Nanobody substitutions against a CopG family protein

The surface the nanobody covers is a mostly helical patch, mixing charged, polar and hydrophobic side chains, on a bacterial ribbon-helix-helix protein of the CopG family.

Target sequence: MNTVSVRLSAEELKKIRALSKQEGKGKSTVVRELIREGFIYKSLQAYREGRRSIGTLAQDLGISISATIDLLANFGIEAPVTYDDYLESVETLQRLK

Starting nanobody: QVQLQESGGGLVQAGGSLRLSCAASGRISFIFGSGWYRQAPGKERELVATINSLGGTRYADSVRGRFTIARDNAKNTVYLQMNSLNPEDTAVYYCNAFIREEDSDLLYKYWGQGTQVTVSS

Predicted structure:
């Protein structure tokens, strides 16, 4: 385990204290959980912006590609659709030269 | 271990209303998204409605304007209010949720056992 120091605003500290009290958890535990949850949201955003593939996102989240597509749909993010199979079926083996 | 429990299904006359509930129990850290799906006999499961942790919702075209999904984070419960029901809404309704368990870095997808909704004409 490594230590990193960060400066927090008064508002951020108020939110951390409120969650700590509400959930009966230490402040450091609350912070670590928020970081883990924030990572998931940033990963979804990276996918939406094209900086991550569906496979990398699934790996980062620890769930299947199918479940990742469902989660993306929950957030209004459509998985890319590839219809190269139509073009491939039209390009028949008769054209090989 | 985390479990999802549906309730609120039953028999209702066409034009009536039902409210389904899906309560999540267990060691839950955060629920990233939940949804309601349905499966009629001989058909594939279809999406009905979803809600994410940011409050964004999504509905199937067939239920838009008639069904409302909502959540109560204090109770870890997701609701589906179904109004203006018709016989084509008859199905087993399942909830799911994407949940991060306490002390885990991993996200898991959970399903409930389902609740029957039957709409008679």
């Amino acid at each position: 385990m490594n230590t990193v120091s960060v400066r927090l605003s008064a508002e951020e500290l108020k939110k951390i204290r409120a969650l700590s009290k509400q959930e009966g958890k230490g402040k450091s535990t609350v912070v670590r959980e928020l970081i883990r949850e924030g990572f998931i949201y940033k990963s979804l955003q990276a996918y939406r912006e094209g900086r991550r593939s569906i496979g990398t996102l699934a790996q980062d989240l620890g769930i299947s590609i199918s479940a990742t597509i469902d989660l993306l749909a929950n957030f209004g993010i459509e998985a890319p659709v590839t219809y190269d199979d139509y073009l491939e079926s039209v390009e028949t083996l008769q054209r090989l030269k | 271990q985390v479990q999802l429990q549906e309730s609120g299904g039953g028999l209702v006359q066409a034009g009536g209303s039902l409210r389904l509930s899906c309560a999540a129990s267990g060691r839950i850290s955060f629920i990233f998204g939940s949804g309601w799906y349905r499966q009629a006999p001989g058909k594939e499961r279809e999406l009905v409605a979803t809600i994410n942790s940011l409050g964004g919702t999504r509905y199937a075209d067939s239920v838009r304007g008639r069904f409302t999904i909502a959540r109560d984070n204090a109770k870890n419960t997701v609701y589906l209010q179904m109004n203006s029901l018709n016989p084509e809404d008859t199905a087993v309704y399942y909830c799911n949720a994407f949940i991060r368990e306490e002390d885990s870095d991993l996200l898991y997808k959970y399903w409930g056992q389902g609740t029957q909704v039957t709409v008679s004409s």

Every structure and outcome here comes from a prediction, with no affinity measured. Numbering is sequential along each chain, not by an antibody scheme. Each mutant is built on and compared with the baseline, the best design so far.

We begin with threonine in place of Phe98 in the binder's CDR3. The starting design cannot be placed reliably on the target, so the phenylalanine's contacts are unknown. The predicted effect is negative. The mutant's placement is also uncertain, leaving no structural explanation, and Phe98 stays.

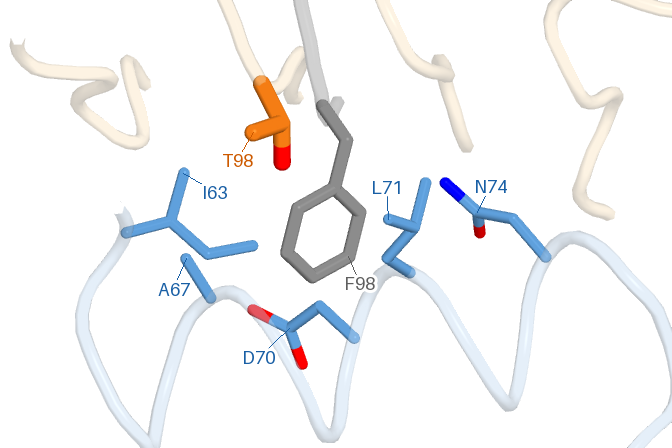
Threonine (orange) in place of binder Phe98 (gray), with target Ile63, Ala67, Asp70, Leu71 and Asn74 in blue. Here and below, any dashes link polar atoms that lie close in one sampled model; the text counts only contacts that most of the models share.

Asparagine in place of Asp105 removes a CDR3 charge that has no known partner. Predicted binding is essentially unchanged. The amide hydrogen-bonds to target Arg36, apparently to little advantage, and is not carried forward.

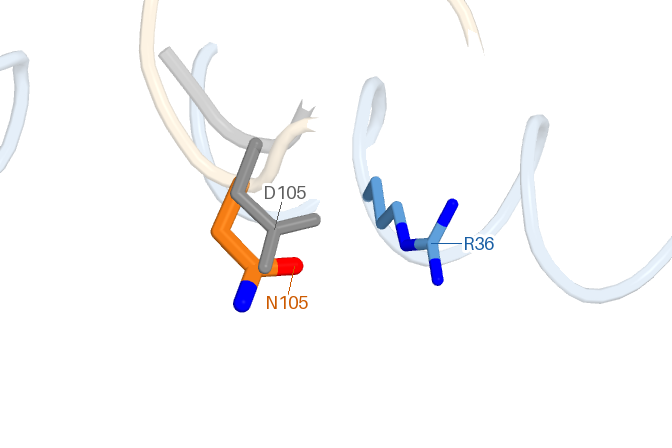
Asparagine in place of binder Asp105, with target Arg36.

In CDR2, valine in place of Ile51 shortens a side chain whose contacts are likewise undefined. This is predicted to be harmless but no help. The binder still has no dependable position, and the baseline stands.

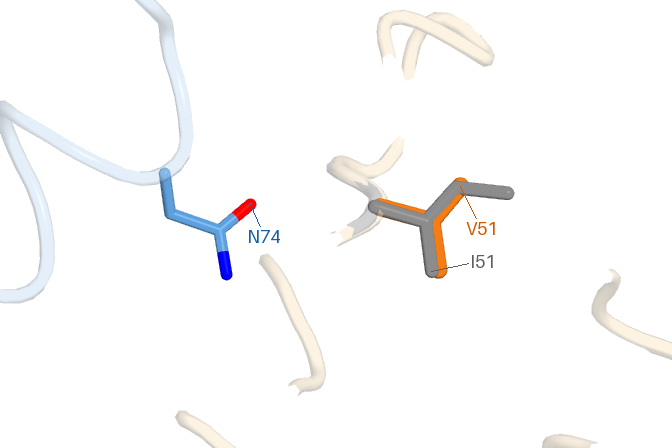
Valine in place of binder Ile51, with target Asn74.

Next door, serine in place of Thr50 keeps a hydroxyl and drops a methyl, again with no contacts to go on. The predicted effect is neutral. The complex remains too uncertain to interpret, and threonine stays.

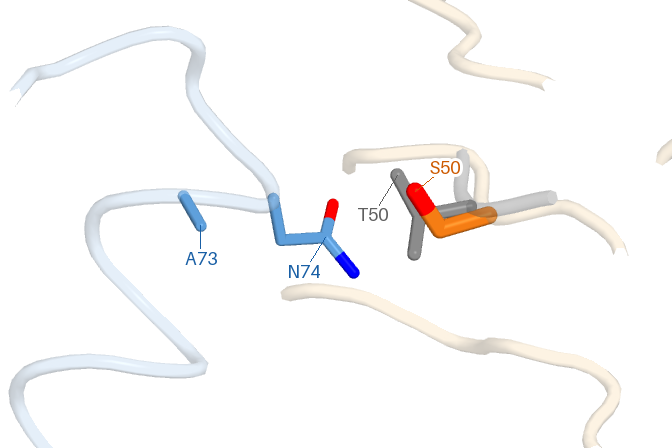
Serine in place of binder Thr50, with target Ala73 and Asn74.

Leucine in place of binder Phe98, whose partners are still unknown, keeps the position hydrophobic. Predicted binding is reduced, and leucine is dropped. There is no trustworthy geometry, but losses with both threonine and leucine suggest that the ring's size or shape matters.

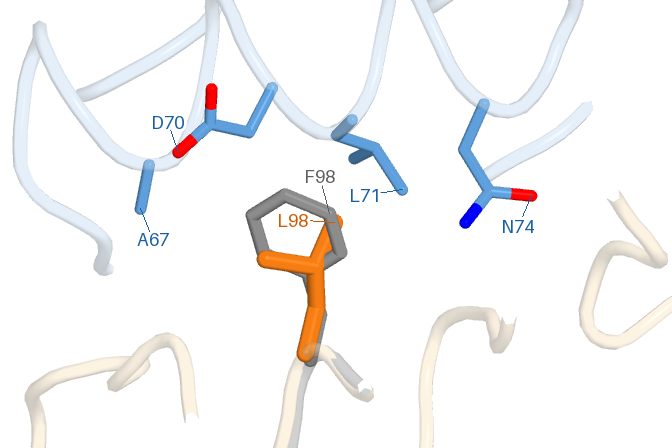
Leucine in place of binder Phe98, with the old binder laid onto the new pose beside target Ala67, Asp70, Leu71 and Asn74.

Phenylalanine in place of Arg100 exchanges a CDR3 charge, without assignable contacts, for an aromatic ring. The predicted effect is positive, and this mutant becomes the baseline. The complex is now interpretable, with the ring against target Arg36, Glu37 and Ile40. It probably suits the isoleucine and the aliphatic stems of the charged residues, whereas arginine may have been repelled by Arg36.

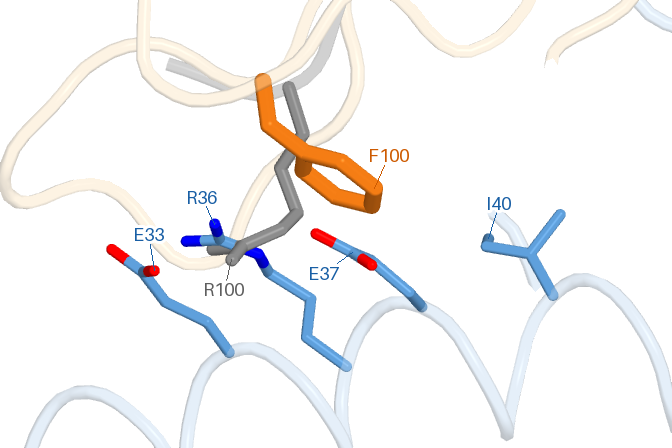
Phenylalanine in place of binder Arg100, with target Glu33, Arg36, Glu37 and Ile40.

One mutant combines glutamine in place of Asn52 in CDR2 with phenylalanine in place of Leu107 in CDR3. Asn52 rests on target Asn74 and Phe75 and hydrogen-bonds to the Asn74 backbone, while Leu107 grazes target Ile40, Leu61, Gly62, Ile63 and Leu71. Predicted binding is about unchanged, and neither is kept. The ring packs against that hydrophobic patch and contacts appear elsewhere, but glutamine retains only Phe75, so gains and losses may cancel.

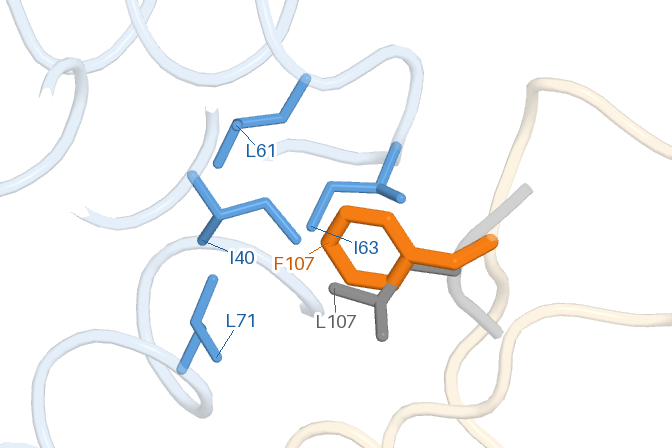
Phenylalanine in place of binder Leu107, with target Ile40, Leu61, Ile63 and Leu71.

Valine in place of Gly33 adds a side chain where CDR1 only brushes target Asn74. It is predicted to be helpful and joins the baseline. Valine sits against target Asn74 and Phe75, plausibly filling a gap. Hydrogen bonds also rearrange: binder Tyr37 and Thr50 gain them to Asn74, while binder Ser34 and Arg58 lose theirs to target Asn74 and Ala73, respectively.

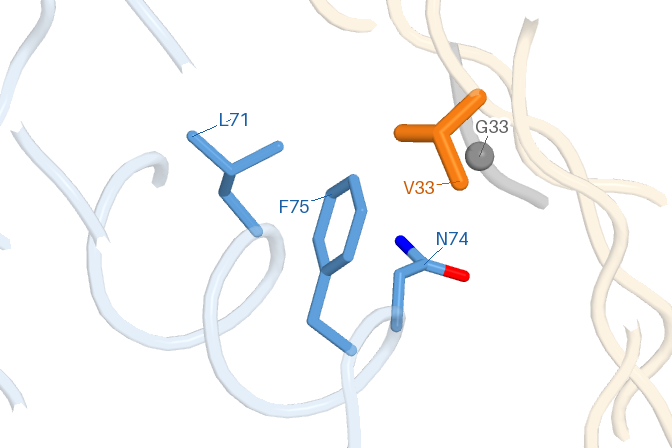
Valine in place of binder Gly33, with target Leu71, Asn74 and Phe75.

Tyrosine in place of Ser53 in CDR2 comes with lysine in place of Ser104 in CDR3. Ser53 hydrogen-bonds to target Glu37 and Tyr41, and Ser104 just reaches target Arg36. The predicted effect is strongly negative, and both serines stay. The mutant has no reliable placement. Tyrosine may crowd a small polar site, or lysine may repel Arg36, but their effects cannot be separated.

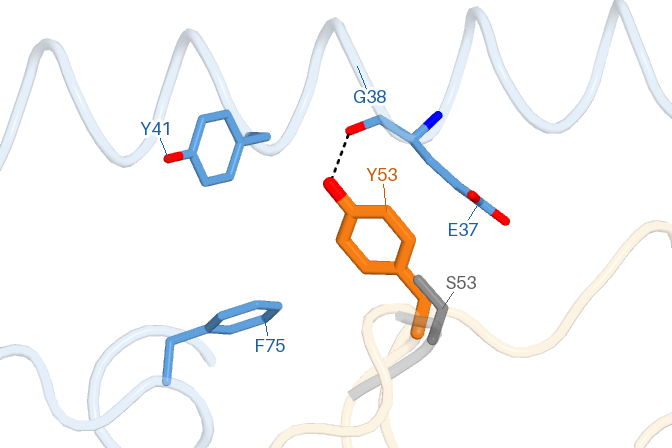
Tyrosine in place of binder Ser53, with target Glu37, Gly38, Tyr41 and Phe75.

Glutamate in place of binder Phe100 replaces the ring lying on target Arg36 and Ile40. This is predicted to be harmful, so phenylalanine remains. Glutamate forms a salt bridge with Arg36 but leaves Ile40, and binder Asp105 loses its own bridge to Arg36. With both arginine and glutamate inferior, hydrophobic coverage seems more useful here than charge.

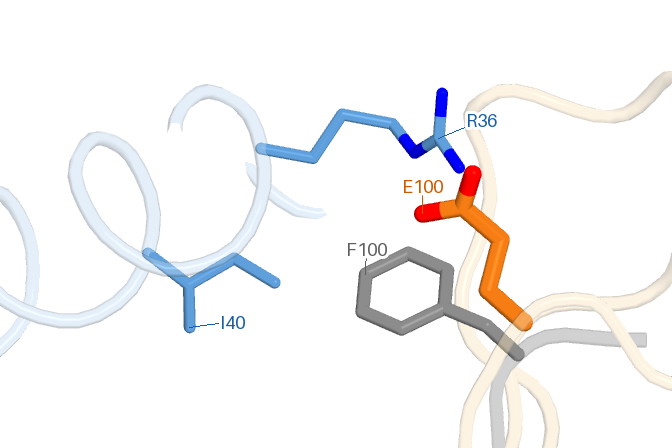
Glutamate in place of binder Phe100, with target Arg36 and Ile40.

Leucine in place of binder Val33 lengthens the side chain touching target Asn74 and Phe75. Predicted binding is reduced, and valine stays. Leucine has the same partners, while binder Lys109 loses its packing against target Asp70. The contacts explain little, though valine's compact shape may fit better.

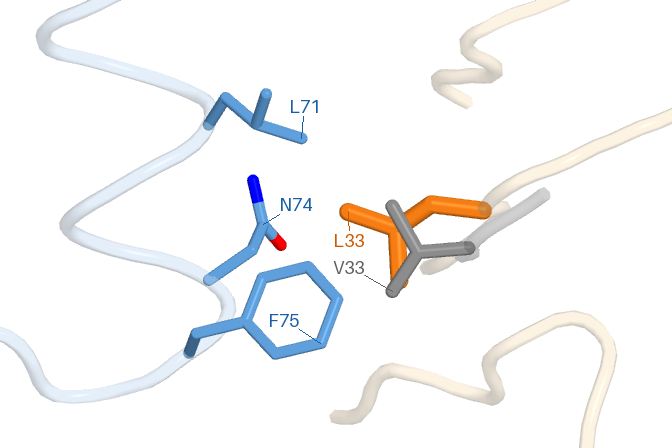
Leucine in place of binder Val33, with target Leu71, Asn74 and Phe75.

Phenylalanine in place of binder Asn52 alters a residue that now leans only on target Phe75. Predicted binding is improved, giving a new baseline. The ring contacts both Asn74 and Phe75 of the target, probably offering broader packing than asparagine or glutamine. Binder Thr50 shifts its hydrogen bond from the Asn74 backbone to the side chain, while binder Tyr37 loses its bond there and binder Val33 parts from Phe75.

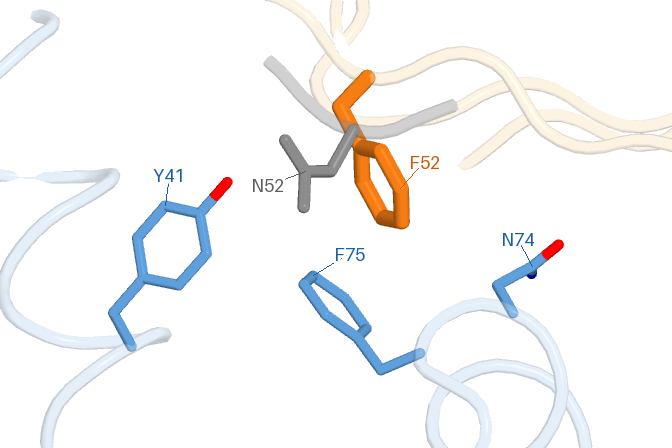
Phenylalanine in place of binder Asn52, with target Tyr41, Asn74 and Phe75.

Leucine in place of Phe32 changes a CDR1 residue nestled among target Glu37, Ile40, Tyr41, Leu71 and Phe75. The predicted effect is negative, and the baseline holds. Leucine misses Tyr41 and Leu71, and new hydrogen bonds from binder Tyr37 and Asn96 to target Asn74 apparently cannot compensate.

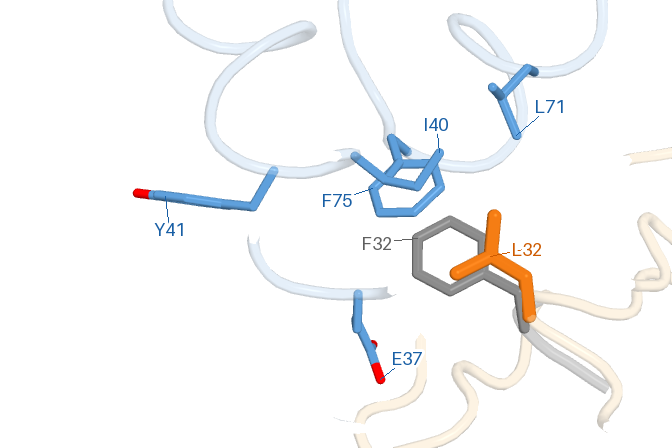
Leucine in place of binder Phe32, with target Glu37, Ile40, Tyr41, Leu71 and Phe75.

Also in CDR1, serine in place of Phe30 removes a ring resting on target Glu33, Arg36 and Glu37. The substitution is predicted to be helpful and is kept. Serine hydrogen-bonds to Arg36, the backbone of binder Ser29 bonds to target Lys25, and binder Leu54 meets target Leu19. A small polar residue likely suits this charged surface and lets its neighbors settle.

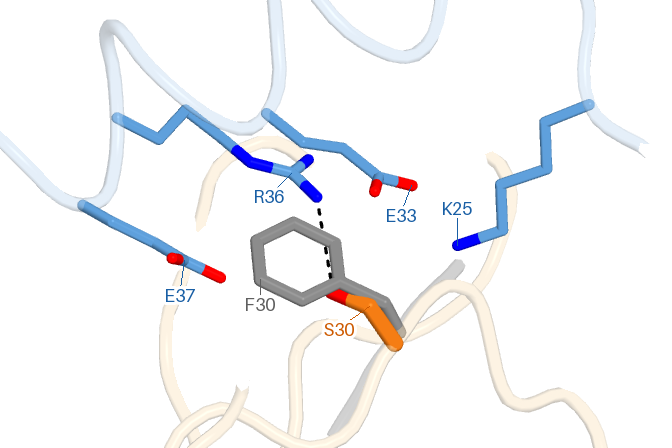
Serine in place of binder Phe30, with target Lys25, Glu33, Arg36 and Glu37.

On this baseline, leucine in place of binder Phe32 recurs, the ring still touching target Glu37, Ile40, Tyr41, Leu71 and Phe75. It is again predicted to be harmful and is discarded. Leucine keeps only Glu37 and Ile40, suggesting that it is too small to span this site.

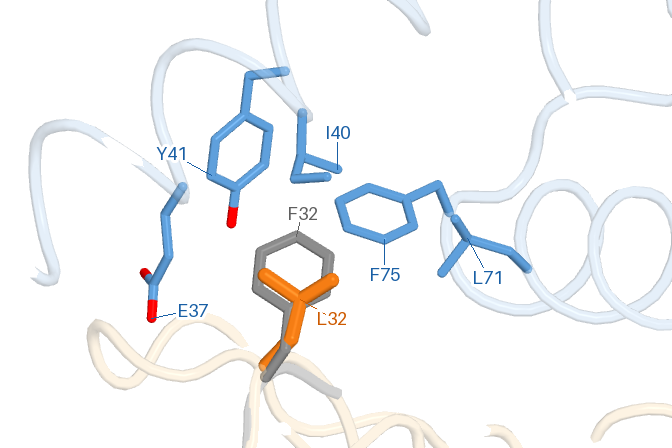
Leucine in place of binder Phe32, beside target Glu37, Ile40, Tyr41, Leu71 and Phe75.

Tyrosine in place of Phe52 in CDR2 is paired with alanine in place of Lys109 in CDR3. Phe52 contacts target Phe75, while Lys109 lies along target Ala67 and Asp70, forming a salt bridge with the latter. Together their predicted effect is positive, and both are kept. Tyrosine retains Phe75 and hydrogen-bonds to the backbone of target Asn74, alanine scarcely reaches Ala67, and binder Arg58 leaves Phe75. The new bond may outweigh the lost bridge, but neither substitution is tested alone.

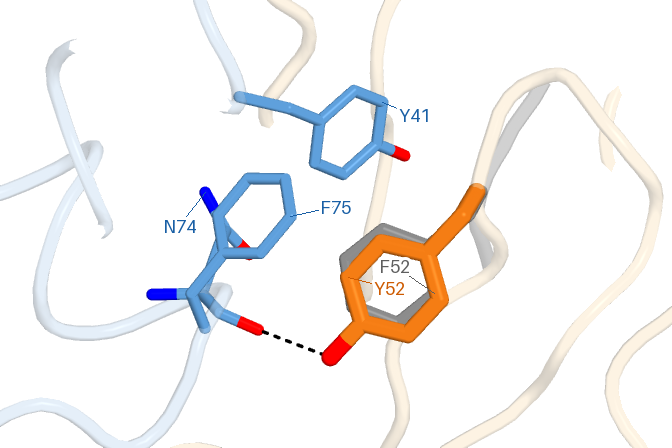
Tyrosine in place of binder Phe52, with target Tyr41, Asn74 and Phe75.

That mutant is the best overall, carrying Ser30, Val33, Tyr52, Phe100 and Ala109. Its predicted binding is greatly improved over the start, and its interface is modelled with confidence.

Final nanobody: QVQLQESGGGLVQAGGSLRLSCAASGRISSIFVSGWYRQAPGKERELVATIYSLGGTRYADSVRGRFTIARDNAKNTVYLQMNSLNPEDTAVYYCNAFIFEEDSDLLYAYWGQGTQVTVSS

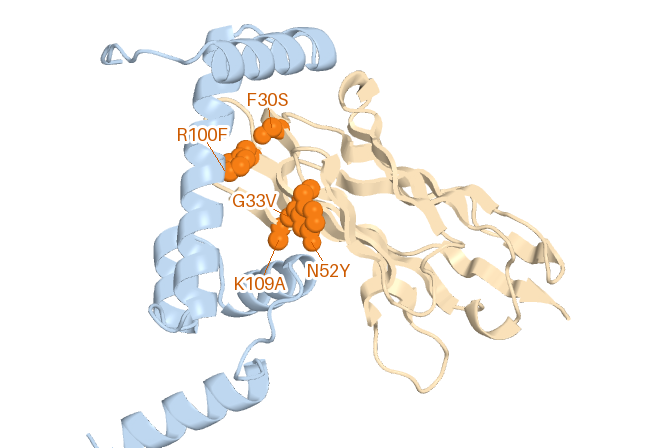
The final complex, with the target pale blue, the binder pale orange and side chains that differ from the start as orange spheres.

The predictions favor an aromatic core on the binder: Phe32 spanning target Ile40, Tyr41, Leu71 and Phe75, Phe98 on target Ala67, Asp70 and Leu71, and Phe100 across target Arg36 and Ile40. Beside target Asn74 and Phe75, they favor a compact valine at binder position 33 and a ring at 52, with binder Tyr37, Thr50 and Asn96 hydrogen-bonding to Asn74. Small polar side chains appear to suit binder positions 30 and 53, facing target Arg36 and Glu37. In the binder, the predictions argue against shrinking Phe32 or Phe98, lengthening Val33, placing a charge at 100, or combining a bulky residue at 53 with a positive charge at 104.